# Antibody variants against a bacterial heme-degrading monooxygenase

The target was the heme-degrading monooxygenase of Halalkalibacterium halodurans.

Target sequence: MVIVTNTSKITKGNGEKLIERFNKVGKVEFMEGFLGLEVLLTENTKDFDEVTVVTRWNTKDDFKNWTKSSAFRDAHSKREVPEYILENKISFYEVKVVRGPLTAAEAGNDSQAQAQ

Starting antibody Fv, with its heavy (H:) and light (L:) chains each numbered sequentially: VH: EVQLLESGGGLVQPGGSLRLSCAASGFDLSFYTMSWVRQAPGKGLEWVSSILALKDRGYYADSVKGRFTISRDNSKNTLYLQMNSLRAEDTAVYYCARLTSEKNDFLFYFDVWGQGTTVTVSS VL: QAVLTQPASLSASPGASASLTCTLRSGFSVGSYHIYWYQQKPGSPPQYLLRYYSDSDKQQGSGVPSRFSGSKDASANAGILLISGLQSEDEADYYCMIYHGRGRVFGGGTKLTVL

Predicted complex (target, then binder):
Amino acid sequence: MVIVTNTSKITKGNGEKLIERFNKVGKVEFMEGFLGLEVLLTENTKDFDEVTVVTRWNTKDDFKNWTKSSAFRDAHSKREVPEYILENKISFYEVKVVRGPLTAAEAGNDSQAQAQ
Amino acid sequence: EVQLLESGGGLVQPGGSLRLSCAASGFDLSFYTMSWVRQAPGKGLEWVSSILALKDRGYYADSVKGRFTISRDNSKNTLYLQMNSLRAEDTAVYYCARLTSEKNDFLFYFDVWGQGTTVTVSS
Amino acid sequence: QAVLTQPASLSASPGASASLTCTLRSGFSVGSYHIYWYQQKPGSPPQYLLRYYSDSDKQQGSGVPSRFSGSKDASANAGILLISGLQSEDEADYYCMIYHGRGRVFGGGTKLTVL
Repeated sequence: MVIVTNTSKITKGNGEKLIERFNKVGKVEFMEGFLGLEVLLTENTKDFDEVTVVTRWNTKDDFKNWTKSSAFRDAHSKREVPEYILENKISFYEVKVVRGPLTAAEAGNDSQAQAQ
Repeated sequence: EVQLLESGGGLVQPGGSLRLSCAASGFDLSFYTMSWVRQAPGKGLEWVSSILALKDRGYYADSVKGRFTISRDNSKNTLYLQMNSLRAEDTAVYYCARLTSEKNDFLFYFDVWGQGTTVTVSS
Repeated sequence: QAVLTQPASLSASPGASASLTCTLRSGFSVGSYHIYWYQQKPGSPPQYLLRYYSDSDKQQGSGVPSRFSGSKDASANAGILLISGLQSEDEADYYCMIYHGRGRVFGGGTKLTVL
């Protein structure tokens, strides 16, 4: 599993404009290997806002296929870059460990499975 | 090996047009902010234009806004600068450059530069 | 009026130190800016050297020798590139840079001669 982040440095007070663009289902939800999307607002920035779009994928190639797709081009059409986006950075992370929540019943089942 | 190679420079008359190309190798240019920086003969460096990672449109210095257009073709891993309504003061070596930063830092610098391509605007 | 002003030339002897200044225009306070430095040798593109904001907030470019360092002179409203133990290969043009608005602004450059 791969996490890809797109972190944007935004003129102070305008982070919400970028966040609003993600309040509805897009075309990325239908891409092969897509596992989810979150939008993060960084707390306590001084001179700018910082917004990170996090996407999760089965493989790095699944993300690359998204960036080459017509669905990606439609979402990233020929509009001018909004003046409030000052810089951005793309980062790739290989996910090594995943842990999820458990219920008391699930914890009991796990103890029983370990005894087997 | 990471490399940038500019081409498309030449001699052009005032009011003319020219398109510069910058071929990238060793990395996917779509994942980086890419820039054009120029240097007039015997002068210093001047930032011209940048295009953000994964975006199709760029932003410009005031001196070129409305006349120049930065773009990229991700299938060819190539950055472009379309220069229209050229003026004598646009005469320069044009570099393409890659912007990067440290992972935990949001302070970008030009880490990879091409060799440059020369544009001469004269009557 | 130029935002960043650098002296056109500077000469120093091998083994000595050179102090290259980058003065910000009135209305800009050097204390508020990250000062980026680039080296350019004849016939070559520029290369990134380092960034300086403060002694606790600075960054050295990959492969850049520790004899290159940054500082600031608040009384002169200037960023400073210090090159100690000068070598003949340090003969080059040196540019400072800052962010200005959405773009980037370079100084006019200093030609350093090592005699």

All structures and binding outcomes described here were predicted by computation, and none was measured in an assay.

## The heavy-chain loops

The first design carried H:F31W in CDR-H1, which was predicted to be highly unfavorable for binding. The phenylalanine had nestled against target residues F63, K64, I90 and F92, a largely hydrophobic patch spanning a helix and a strand. With tryptophan the complex could not be modelled reliably, perhaps because the larger ring did not fit.

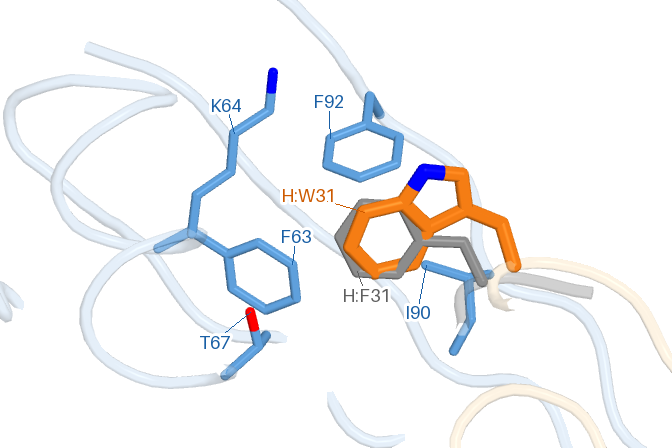
H:F31W beside target F63, K64, T67, I90 and F92, with the old side chain gray, the new one orange and target residues blue. Here and below, any dashes link polar atoms that lie close in one sampled model; the text counts only contacts that most of the models share.

H:R57H in CDR-H2, compared with the starting design, produced looser predicted binding. Arginine had stretched along target K78, R79 and E80 and hydrogen-bonded to the R79 backbone. Histidine, shorter and mostly uncharged, rested against V81 instead, which suggested that it lacked the reach to hold this target loop.

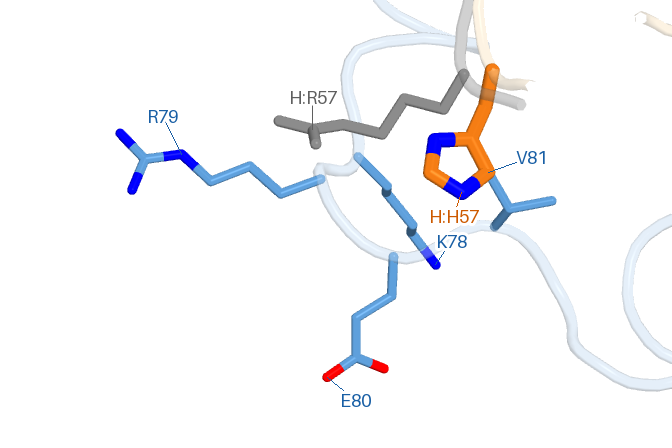
H:R57H beside target K78, R79, E80 and V81.

Predicted binding after H:K103L in CDR-H3 was far weaker. The lysine had only grazed target K89, yet the leucine design had no dependable placement on the target. So slight a contact did not explain the size of the loss.

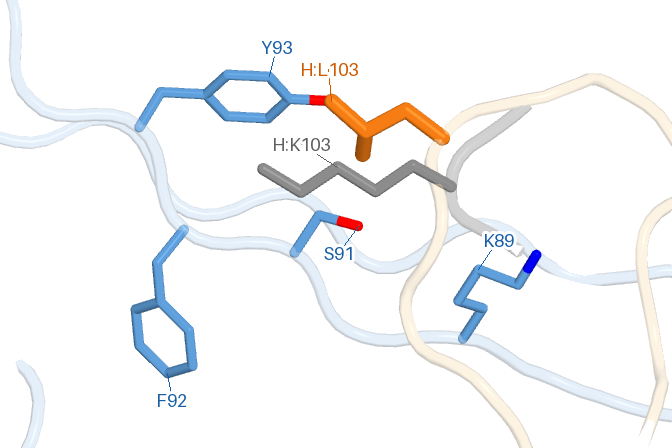
H:K103L with target K89, S91, F92 and Y93.

The H:A53N variant lost much of its predicted affinity. This CDR-H2 alanine had lain against target I90 while its backbone hydrogen-bonded to N88. No trustworthy complex emerged with asparagine, whose larger, polar side chain may have been hard to bury so close to the target strand.

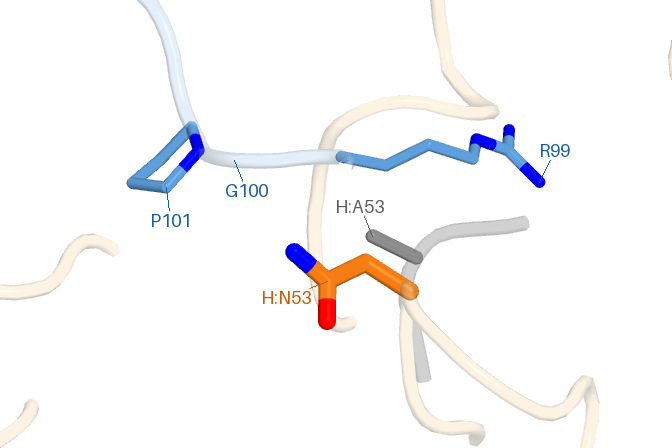
H:A53N, with the old binder laid onto the new pose, near target R99, G100 and P101.

H:F108Y in CDR-H3 was computed to be unfavorable for binding. Phenylalanine had covered target E87, N88 and K89, whereas the tyrosine design's placement was uncertain. The only added group was a hydroxyl, which may have lacked room or a hydrogen-bonding partner.

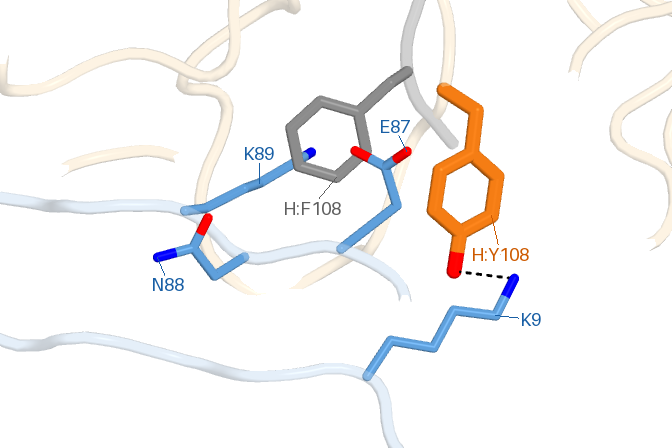
H:F108Y beside target K9, E87, N88 and K89.

H:G58M in CDR-H2 produced modelled binding roughly equivalent to that of the start, which was still the best design so far. Glycine had brushed target V81, and methionine found no lasting partner. The antibody shifted, gaining contact with target L86 and F63 while H:F106 left T7 and K89. The mutation was not kept.

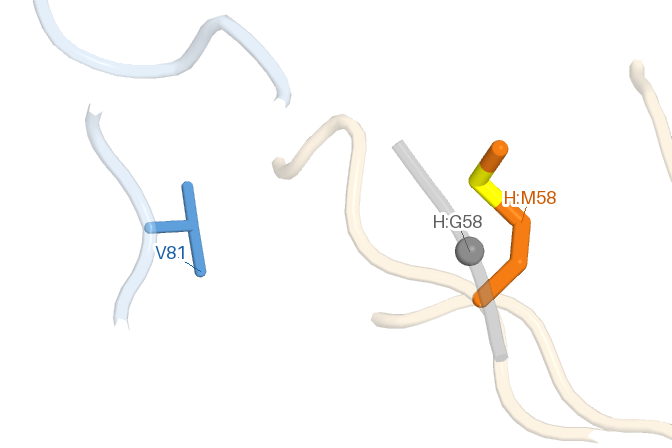
H:G58M near target V81.

## The strand around target K89 and its neighbors

Binding after H:N104G in CDR-H3 was predicted to be stronger. Asparagine had made no stable contact, but the glycine backbone hydrogen-bonded to target K89. The antibody also resettled, bringing H:L52 against N88 and H:L99 against E87 at the cost of some aromatic contacts. Glycine's flexibility may have let the loop approach the strand more comfortably. This became the best design so far.

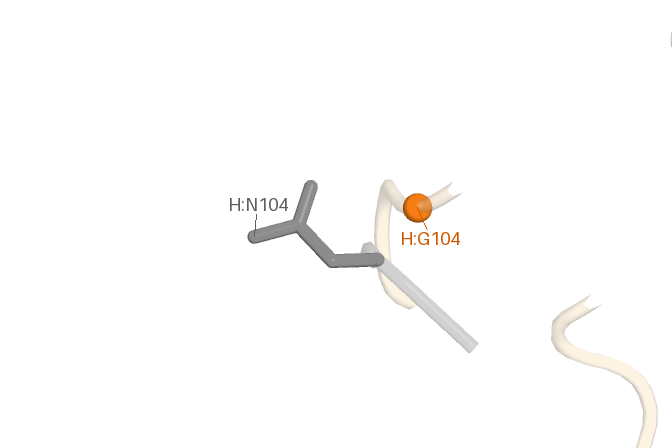
H:N104G, with no target residue close enough to be drawn.

The H:K55A variant of that design roughly kept its predicted affinity. The CDR-H2 lysine had leaned on target H76, while alanine only skimmed V81. In the shifted complex H:R57 gained a salt bridge with E80 and H:T33 lost its hydrogen bonding to N88, changes that may have balanced. Lysine was retained.

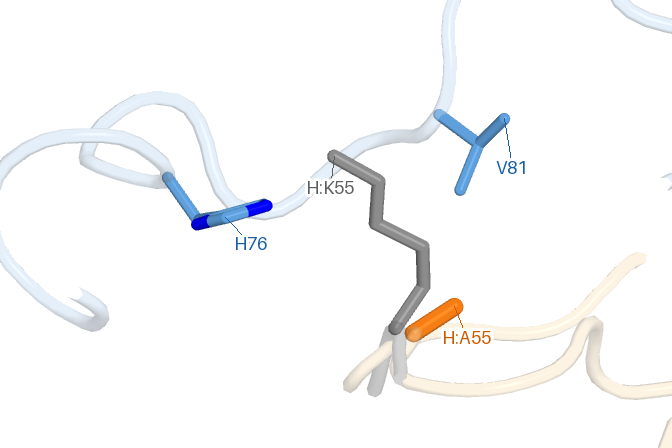
H:K55A near target H76 and V81.

H:R57Y + H:F108E was predicted to be unfavorable for binding. Tyrosine lay against target V81 and P82, where arginine had by then engaged the loop only lightly. Glutamate, however, replaced a ring that had contacted target K9, F48, E50, E87 and K89, and set a negative charge beside E87. Repulsion and lost packing were plausible causes, although neither mutation was tried alone.

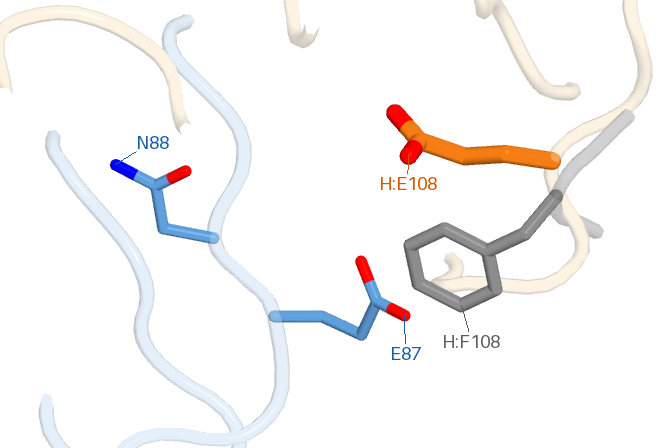
H:F108E, with the old binder laid onto the new pose, beside target E87 and N88.

H:Y59V + L:Y36W, compared with the best design so far, produced about equivalent computed binding. In CDR-H2, valine gave up the tyrosine's hydrogen bonds to target E87 and the L86 backbone. In CDR-L1, tryptophan lost a faint contact with F48. The antibody moved and picked up target T67 through H:F31 and H:N74, possibly in compensation. Neither mutation was carried forward.

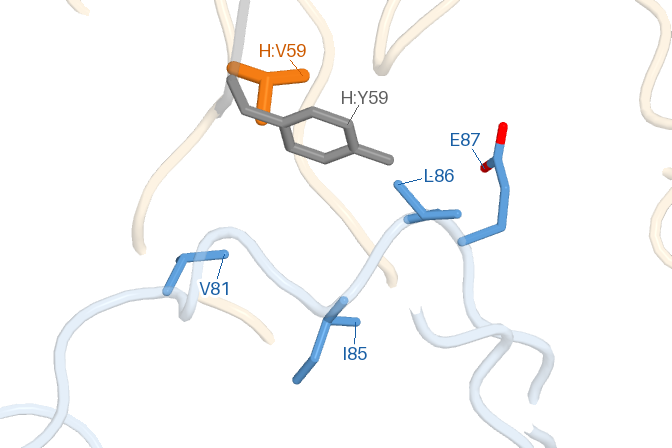
H:Y59V with target V81, I85, L86 and E87.

Modelled binding after H:D105T in CDR-H3 was slightly stronger. Aspartate had touched target T42 and sat near the like-charged E50. Threonine removed that charge, and its backbone hydrogen-bonded to K89. The antibody shifted so that H:F106 lay across T7, S8 and K9, although H:T33 let go of N88. Relief of repulsion may have contributed, and this became the best design so far.

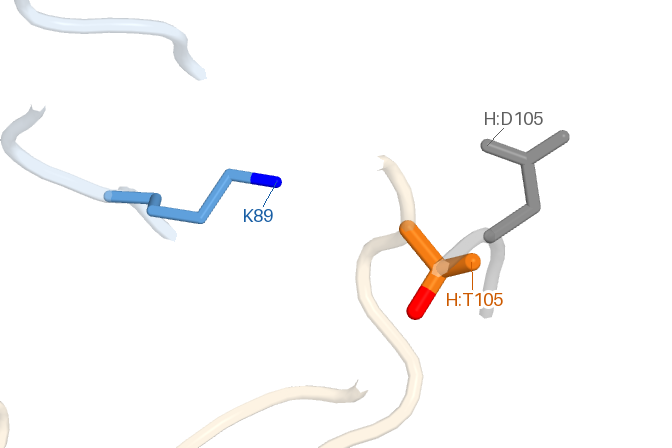
H:D105T, with the old binder laid onto the new pose, beside target K89.

## The surface between target V81 and I90

The H:A53P + L:Y99K variant was predicted to keep about the same affinity. Proline preserved alanine's backbone hydrogen bond to target N88 and its contact with I90, and added packing against N88. In CDR-L3, lysine replaced the tyrosine's packing against E87 with a salt bridge, but L:R104 lost its own bridge to that glutamate. One ion pair seemed to have replaced another, and the design was set aside.

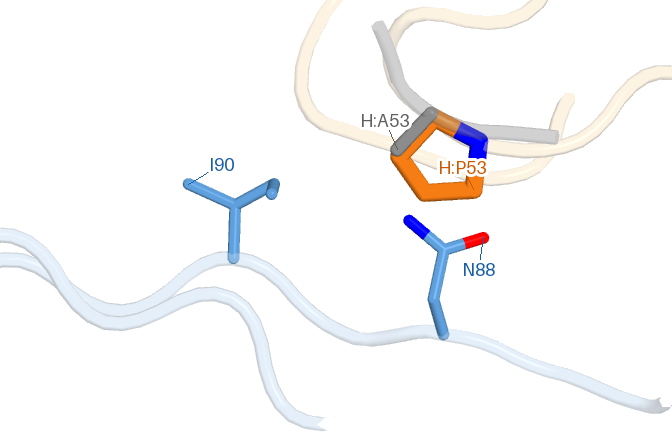
H:A53P beside target N88 and I90.

H:L52Y in CDR-H2 was modelled as unfavorable for binding. Leucine had sat loosely among target V81 and I85 through N88. Tyrosine pressed against V81 and N88 and hydrogen-bonded to the I85 backbone, but H:T105 lost its bond to K89, H:F106 left E50 and L:Y99 left E87. The bulkier ring may have made its local contacts at the expense of the neighboring loops.

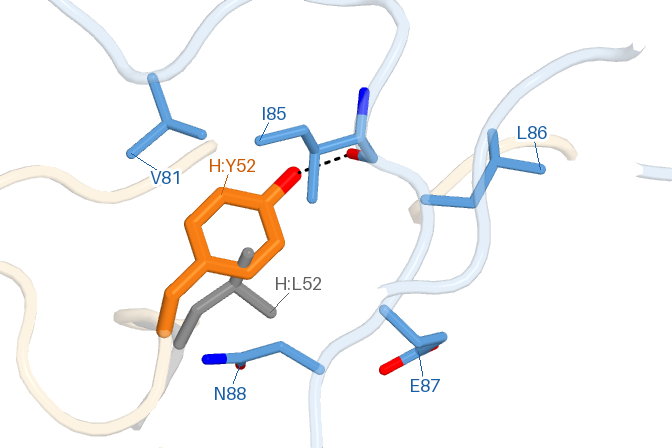
H:L52Y with target V81, I85, L86, E87 and N88.

H:K55E + H:T105S produced predicted binding comparable to that of the best design so far. Where lysine had only skirted target H76 and V81, glutamate formed a salt bridge with R79 and rested on V81. Serine kept threonine's backbone bond to K89. The new ion pair may have done little more than repay the cost of shedding water, and neither mutation was kept.

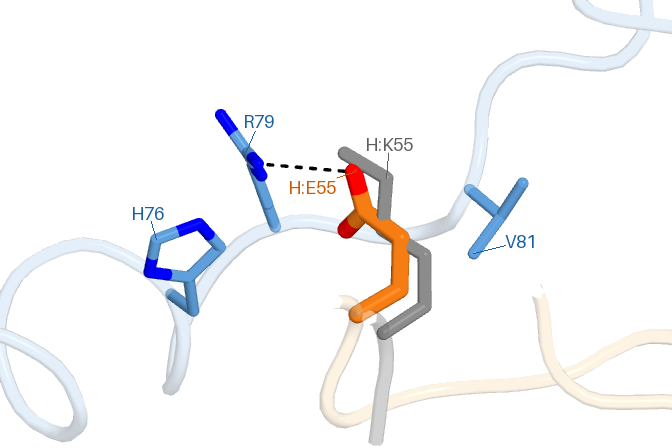
H:K55E near target H76, R79 and V81.

Computed binding after H:G104W was far weaker. Glycine had only marginal contact with target K89 at this stage, and the tryptophan design could not be placed with confidence. Together with the earlier preference for glycine over asparagine, this suggested that CDR-H3 needed a small or flexible residue here.

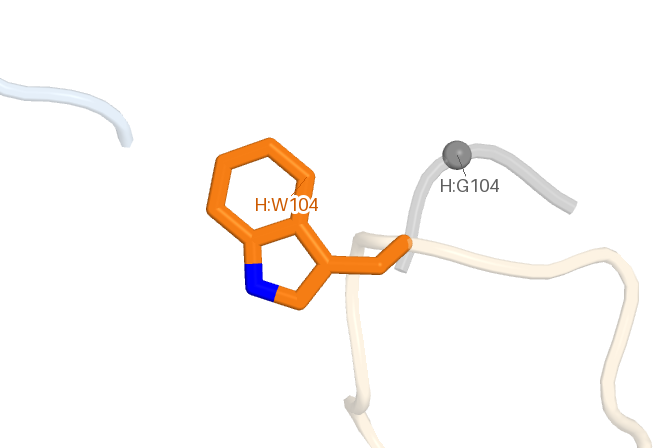
H:G104W, with the old binder laid onto the new pose and no target residue close enough to be drawn.

The H:K55Y variant essentially kept its predicted affinity. Tyrosine went well beyond lysine's glancing contacts, hydrogen-bonding to target N6 and fitting against H76, V81, I85 and N88. Meanwhile H:F31 lost contact with I90 and H:T105 lost its bond to K89. Small, acidic and aromatic replacements had all appeared in neutral designs, so the position seemed tolerant, and lysine stayed.

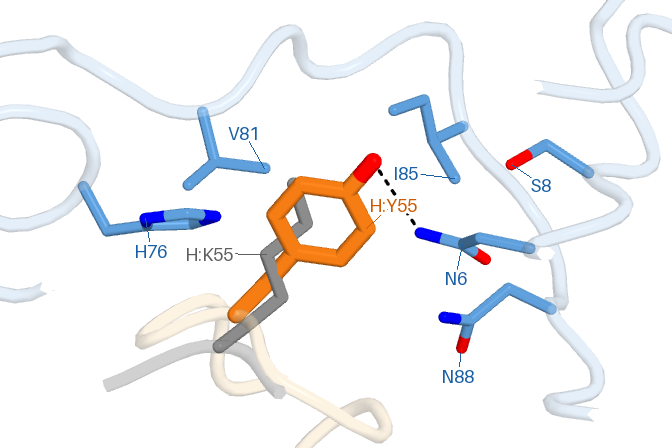
H:K55Y among target N6, S8, H76, V81, I85 and N88.

## CDR-H1, CDR-H2 and the helical face

H:D28E + H:A53P was predicted to be slightly favorable for binding. In CDR-H1, the longer glutamate reached target K64, where aspartate had found no consistent partner. Proline again added packing against N88 while preserving the backbone bond and the I90 contact. Neither mutation was tried alone, so the gain belonged to the pair, and both entered the best design so far.

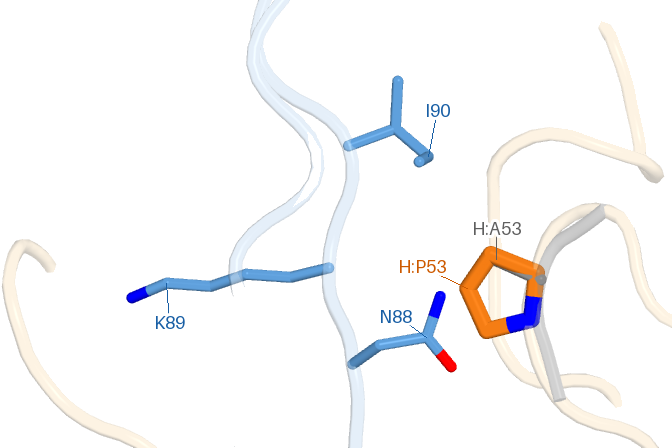
H:A53P beside target N88, K89 and I90.

H:P53Y + H:D56Y, compared with that design, produced far looser predicted binding. Proline had fitted against target N88 and I90, while aspartate had scarcely reached H76 and S77. With both tyrosines in CDR-H2, no reliable complex was obtained. Crowding at H:53 would agree with the asparagine result, but the paired mutations left the cause open.

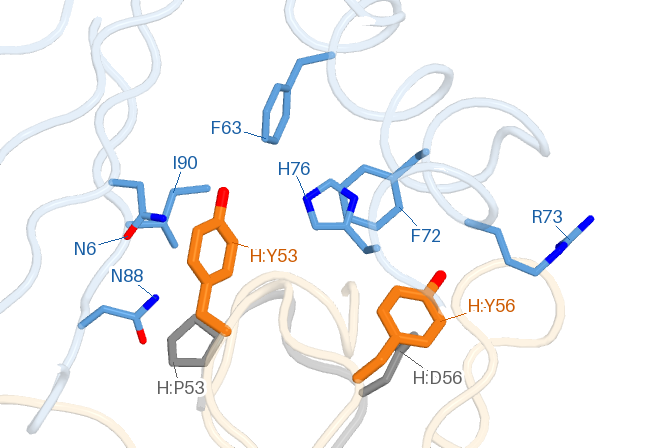
H:P53Y + H:D56Y with target N6, F63, F72, R73, H76, N88 and I90.

Predicted binding after H:D56F was stronger. In place of aspartate's faint contacts, phenylalanine settled against target F72, R73, H76 and S77, and the adjacent H:R57 gained a salt bridge with E80. An aromatic ring probably suited the rings of F72 and H76 and the aliphatic stem of R73 better than a short carboxylate had. The mutation was kept.

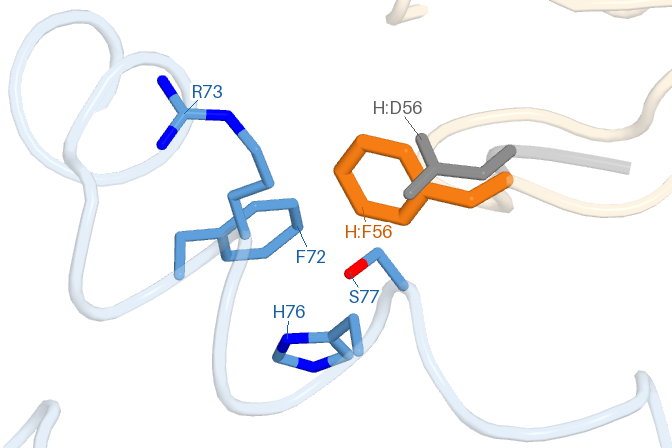
H:D56F beside target F72, R73, H76 and S77.

## The whole interface

The best design overall carried H:D28E + H:A53P + H:D56F + H:N104G + H:D105T, with the light chain unchanged. It was predicted to bind far better than the start, and its interface was modelled with confidence.

Final sequence: VH: EVQLLESGGGLVQPGGSLRLSCAASGFELSFYTMSWVRQAPGKGLEWVSSILPLKFRGYYADSVKGRFTISRDNSKNTLYLQMNSLRAEDTAVYYCARLTSEKGTFLFYFDVWGQGTTVTVSS VL: QAVLTQPASLSASPGASASLTCTLRSGFSVGSYHIYWYQQKPGSPPQYLLRYYSDSDKQQGSGVPSRFSGSKDASANAGILLISGLQSEDEADYYCMIYHGRGRVFGGGTKLTVL

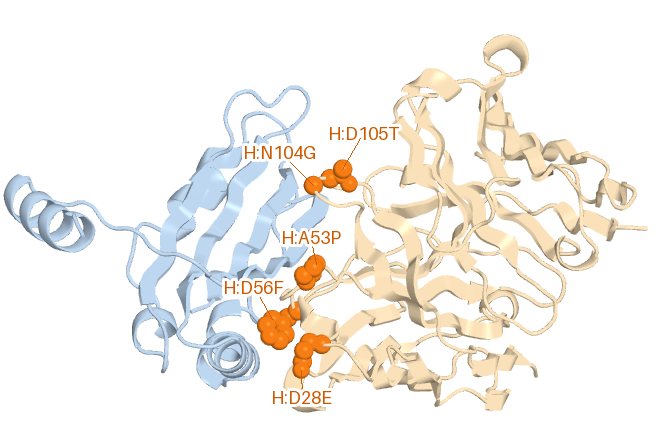
The whole final complex, with the target pale blue, the binder pale orange and side chains that differ from the start shown as orange spheres.

The predictions favored a binder that met the target strand at N88 and K89 with backbone hydrogen bonds, from H:P53 and H:T105, and surrounded them with hydrophobic side chains. H:F31 covered the patch of F63, K64, I90 and F92, while H:L54 and H:F56 engaged the helical surface around F72. H:F106 spread over T7, S8, K9, F48, E50, E87 and K89, and H:F108 lay against E87. Arginines held the acidic sites, with H:R57 bridging to E80 and L:R104 to E87, and L:R102 bonded to the I85 backbone.

Near the strand, the models preferred compact residues: alanine or proline at H:53, glycine at H:104 and a small, uncharged side chain such as threonine at H:105. They favored phenylalanine at H:31, H:56 and H:108, and were largely indifferent to the side chains tried at H:55.

The predictions disfavored extra bulk at H:31, H:52 and H:104, larger polar residues at H:53, and the replacements tried for H:R57 and H:K103. Designs with an acidic CDR-H3 residue beside target E50 or E87 also fared less well. New contacts at a mutated position did not ensure better predicted binding, particularly when other loops lost theirs.